Scientist: The target is a pyridoxamine 5'-phosphate oxidase N-terminal domain-containing protein from Nitrososphaerota: MVQIKEDIIRLIIKQEHVVLVGSVSADGIPNISPRYVLGILENEKLLFADAFENKTFHNINAWPKVTAAVFDRDTQGGYQLKGDAEGQSDPKLISQAETRLKEFGIYEKPKKVWTLVVKEIFSLEPSAKSRYPFSPYYR

The starting antibody Fv, numbered sequentially along its heavy (H:) and light (L:) chains, is: VH: QVQLVQSGAEVKKPGASVKVSCKASGYTSGLLFANWVRQAPGQGLEWMGDIDVEDGRTQYDKKFQGRVTMTRDTSISTAYMELSRLRSDDTAVYYCARIFVTRNRPHKMEVWGQGTTVTVSS VL: DIQMTQSPSFLSASVGDRVTITCRASQGFFMYLAWYQQKPEKAPKRLIYAIFKLDSGVPSRFSGSGSGTEFTLTISSLQPEDFATYYCQQSFSRPRTFGQGTKLEIK

All structures and binding effects we discuss are computed predictions, not measurements.

The first step is L:F52->D/L:F92->Y. L:F52 rests on target E6, I9, R10 and I13, and L:F92 on target L41. What happens?

Colleague: Predicted binding is greatly reduced, so the start remains our template, the best design so far. The variant cannot be placed reliably, but a small, charged aspartate probably covers that helical patch poorly.

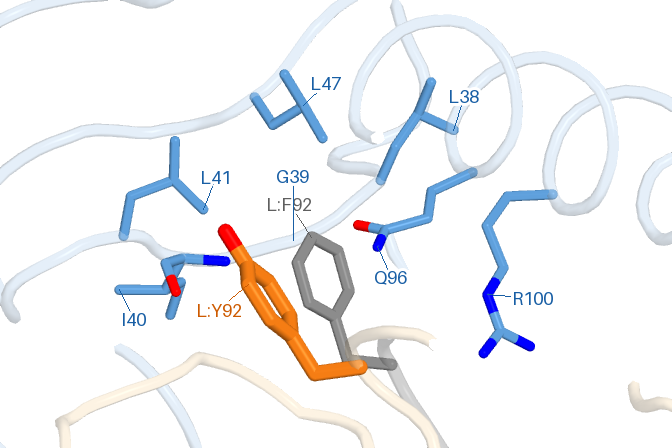
L:F92->Y is overlaid on the earlier pose near target L41, Q96 and R100, with the old side chain gray, the new orange and the target blue. In every panel, a dashed line is a polar contact in that particular model; the text counts only contacts that most of the models share.

Scientist: What about H:F33->M/H:D55->E? The phenylalanine touches target T99, and the aspartate forms a salt bridge with K102.

Colleague: The pair is predicted to destabilize the complex and is dropped. Glutamate keeps the charge with a longer reach, but without a trustworthy pose the cause stays open.

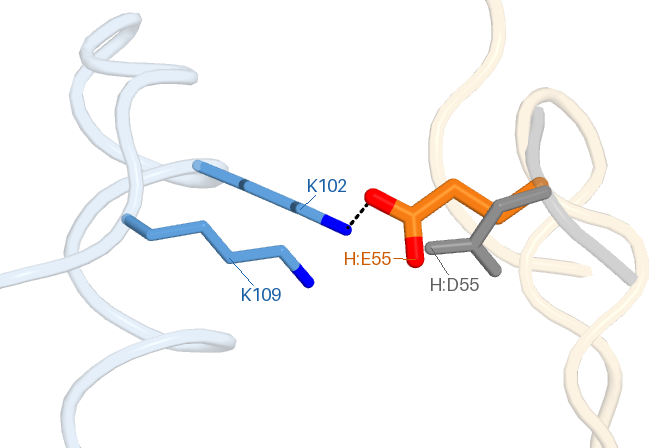
H:D55->E is shown with target K102 and K109.

Scientist: In H:N104->G/L:S91->Y, the asparagine has no steady contact, while the serine's backbone hydrogen-bonds to target R100. How does that fare?

Colleague: It is a large predicted gain and becomes the template. H:G104 makes a backbone-to-backbone hydrogen bond with target F104, and L:Y91 keeps the R100 bond. H:H107 now bonds to target E103, which loses its salt bridge with H:K108. Glycine's flexibility may let the loop settle closer, though neither replacement is tested alone.

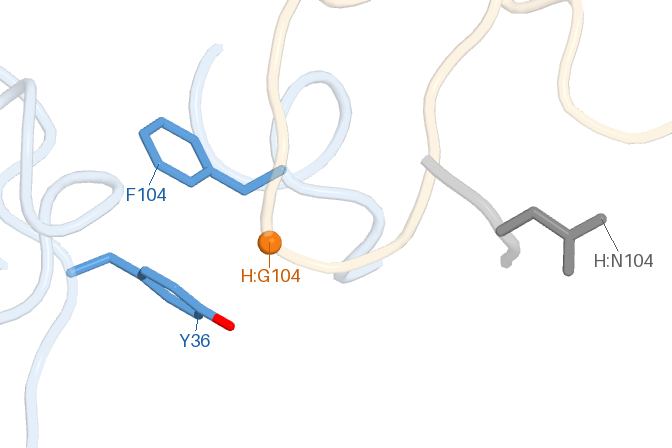
H:N104->G appears beside target Y36 and F104, with the old binder overlaid on the new pose.

Scientist: And L:F30->S/L:M31->L? L:F30 contacts target I9, I40 and N43, while L:M31 lies against I13, H17, V37, G39 and I40.

Colleague: Predicted binding is essentially unchanged, and the template stays. Serine keeps only I40, and the H:G104 bond disappears. Leucine retains everything except V37, which may preserve enough hydrophobic contact.

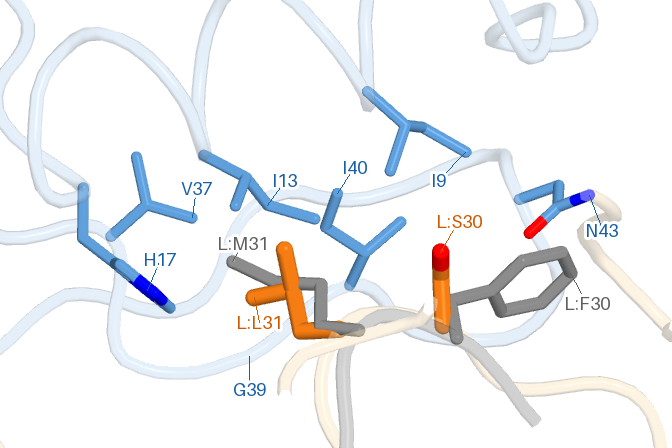
L:F30->S/L:M31->L is shown among target I9, I13, H17, V37 and I40.

Scientist: Take H:D52->A/L:R94->Y. The aspartate pairs with target K102, and the arginine only grazes T99 and E103.

Colleague: That is far inferior by the score, so we keep the template. Both new residues make only marginal contact, and neighboring heavy-chain contacts with target K102 and E103 vanish. Losing the salt bridge is a likely cause, though tyrosine may contribute.

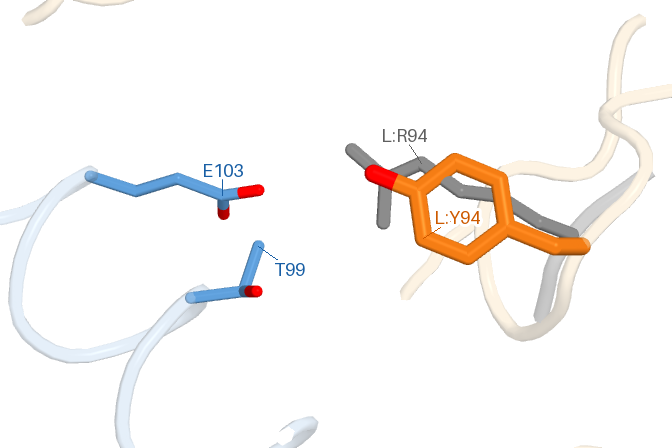
L:R94->Y is shown near target T99 and E103.

Scientist: What does L:Y32->H/L:A50->L do? The tyrosine hydrogen-bonds to the backbone of target L38 and leans on L38 and R100. The alanine touches I13.

Colleague: It is predicted to diminish binding and is set aside. L:L50 reaches target H17 as well as I13, but L:H32 holds only R100, and some heavy-chain contacts go. New polar contacts elsewhere apparently fail to compensate. Histidine may be poorly shaped to reach the L38 backbone.

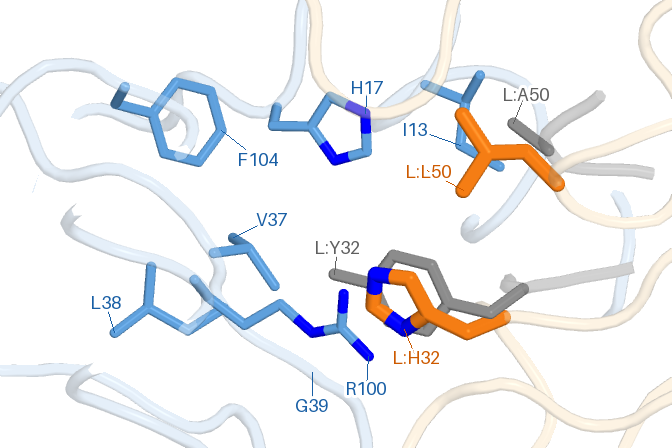
L:Y32->H/L:A50->L appears with target I13, H17, L38 and R100.

Scientist: How about H:L32->D/L:M31->L? H:L32 sits against target K102, and L:M31 still covers the patch around V37.

Colleague: The result is a large predicted loss, with no dependable pose, and the template stands. Since L:M31->L is tolerated in an earlier pairing, suspicion falls on the aspartate, which offers little packing surface and might repel target E103.

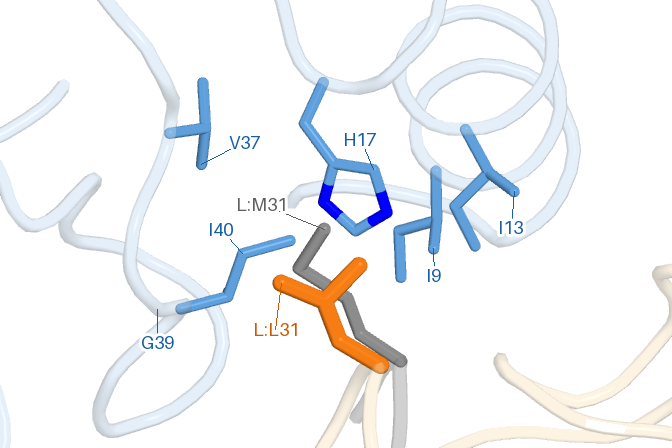
L:M31->L is shown among target I13, H17, V37 and I40.

Scientist: Consider H:P106->G/L:Y32->N. The proline nestles against target H17, E103 and F104, and the tyrosine holds L38 and R100.

Colleague: This is predicted to destabilize the complex severely and is not kept. The binding geometry is uncertain. Glycine plausibly sacrifices proline's packing and rigidity, while asparagine may be too short to bond to L38.

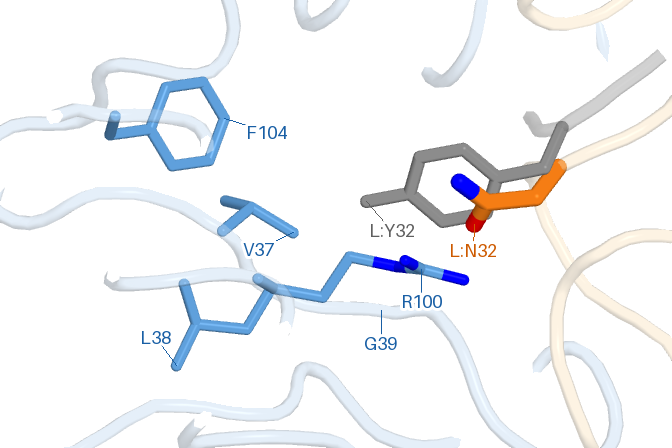
L:Y32->N appears beside target L38, R100 and F104.

Scientist: What of H:L32->R/L:F30->S? The leucine contacts target K102, and the phenylalanine I9, I40 and N43.

Colleague: Predicted binding is improved, making this the template. H:R32 reaches target Y107 despite the like charge of nearby K102, H:F33 gains contact with K102, and L:S30 touches I9. Arginine's long side chain may pay its way by lying against the aromatic ring, though its effect is not isolated.

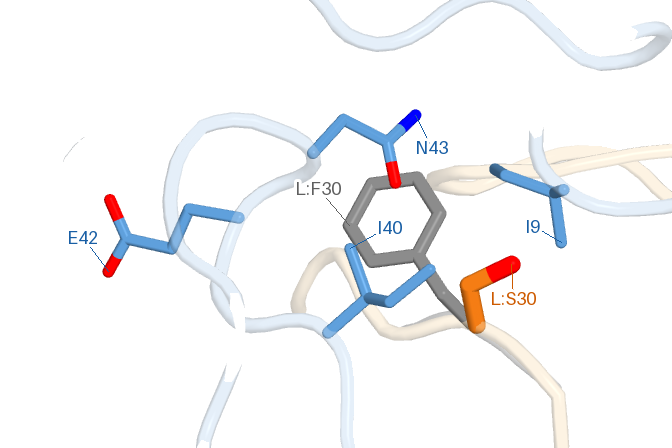
L:F30->S is shown with target I9, I40 and N43.

Scientist: And L:S30->I/L:F52->M? In this template the serine touches target I9, and the phenylalanine R10 and I13.

Colleague: Predicted binding is sharply reduced, so neither is carried forward. Isoleucine adds target I40 and N43, methionine adds K14, and L:M31 loses V37. These contacts do not explain so large a drop, although both steps that remove the L:F52 ring fare badly.

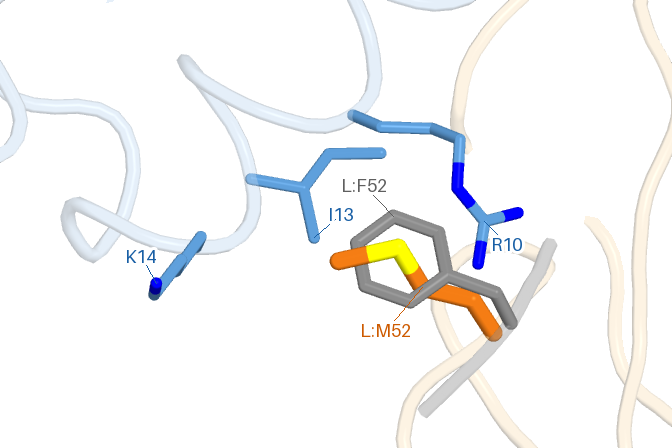
L:F52->M appears against target R10, I13 and K14.

Scientist: In H:V101->T/L:F92->Y, the valine merely brushes the target around E103. The phenylalanine contacts L41 and bonds through its backbone to Q96 and R100. What follows?

Colleague: The variant is about level by the score, leaving the template in place. Threonine rests on E103, while tyrosine loses L41 but keeps both backbone bonds. These small shifts may offset each other.

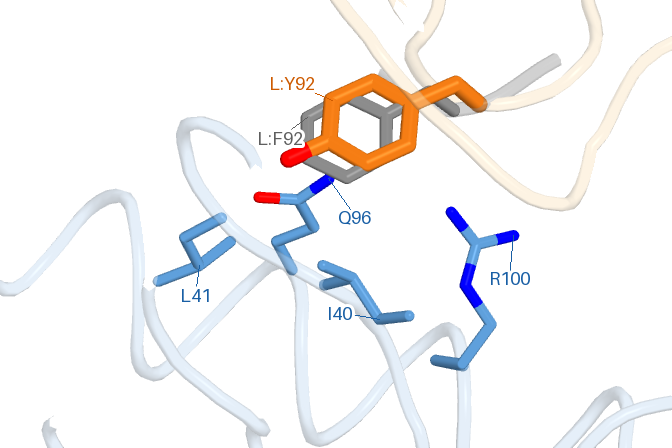
L:F92->Y is shown near target L41, Q96 and R100.

Scientist: What happens with H:H107->P/L:R96->Y? Both old residues engage target E103, histidine by packing and a hydrogen bond, arginine by a salt bridge.

Colleague: The pair is predicted to boost binding and enters the template. Proline still contacts E103, while tyrosine only skims target T99 and R100. H:G104 gains a backbone bond to target Y36, and H:V101 meets E103, although light-chain salt bridges to E103 and E16 are lost. Proline may hold the loop in a favorable shape, but either replacement could be responsible.

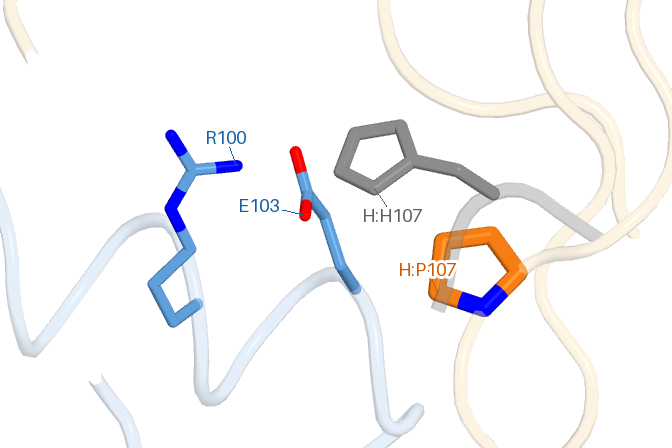
H:H107->P appears with target R100 and E103.

Scientist: How does H:F33->Y/H:R103->K compare? The ring lies on target T99, K102 and E103, and the arginine bonds to the backbone of G105.

Colleague: There is no clear predicted gain or loss, so the template holds. Tyrosine keeps only T99, and lysine scarcely reaches F104 and G105. New hydrogen bonds from H:R32 to target Y107 and L:S30 to target N43 may compensate.

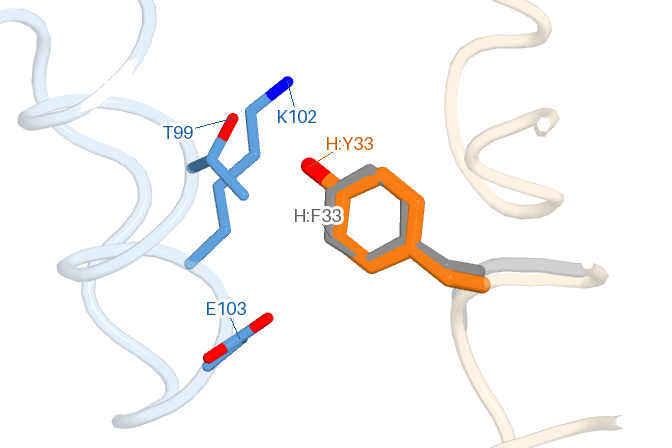
H:F33->Y is shown beside target T99, K102 and E103.

Scientist: And L:Y32->Q/L:Y91->E? L:Y32 bonds to target L38 and lies against it and R100, while L:Y91 bonds to R100 through its backbone.

Colleague: Predicted binding is about unchanged, and the template is retained. Both hydrogen bonds survive, though packing against L38 goes. Glutamine keeps the bond that histidine loses, suggesting that this bond matters more than the ring.

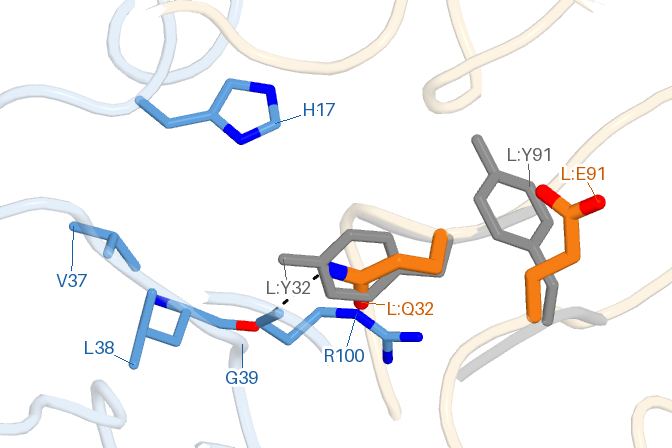
L:Y32->Q/L:Y91->E appears with target H17, L38 and R100.

Scientist: Which design is best overall?

Colleague: It carries H:L32->R/H:N104->G/H:H107->P/L:F30->S/L:S91->Y/L:R96->Y and is far superior to the start by the score, with a confidently modelled interface: VH: QVQLVQSGAEVKKPGASVKVSCKASGYTSGLRFANWVRQAPGQGLEWMGDIDVEDGRTQYDKKFQGRVTMTRDTSISTAYMELSRLRSDDTAVYYCARIFVTRGRPPKMEVWGQGTTVTVSS VL: DIQMTQSPSFLSASVGDRVTITCRASQGFSMYLAWYQQKPEKAPKRLIYAIFKLDSGVPSRFSGSGSGTEFTLTISSLQPEDFATYYCQQYFSRPYTFGQGTKLEIK

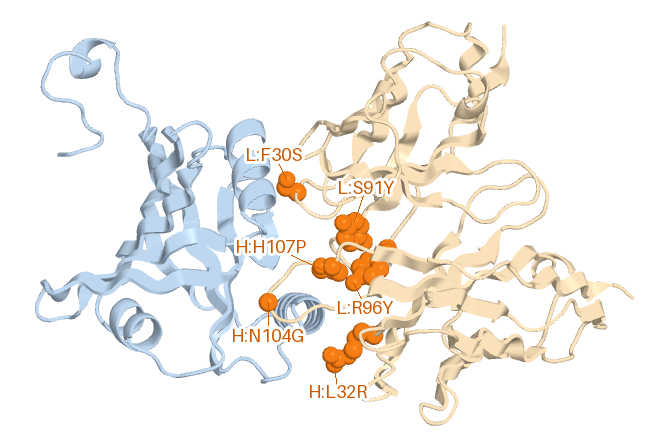
The whole final complex shows the target in pale blue, the binder in pale orange and side chains differing from the start as orange spheres.

Scientist: So what does this target want from a binder?

Colleague: Because the replacements come in pairs, individual preferences are inferences. On the light chain, the predictions favor an aromatic L:F52 against the target helix around I13, methionine or leucine at L:31 near target I40, and tyrosine or glutamine at L:32 to bond to the target L38 backbone. L:91 and L:92 hold target R100 through their backbones and tolerate some side-chain variation.

On the heavy chain, they favor acidic H:D52 and H:D55 around target K102, an aromatic at H:33 over T99, and a long H:R32 reaching Y107. In the third heavy-chain loop, they favor H:G104 for backbone bonds, with H:P106 and H:P107 packed around target E103 and F104.

They argue against removing the L:F52 ring, the H:D52 charge or the H:106 proline, and against aspartate at H:32 or histidine or asparagine at L:32. Extra contacts or salt bridges alone do not ensure better predicted binding.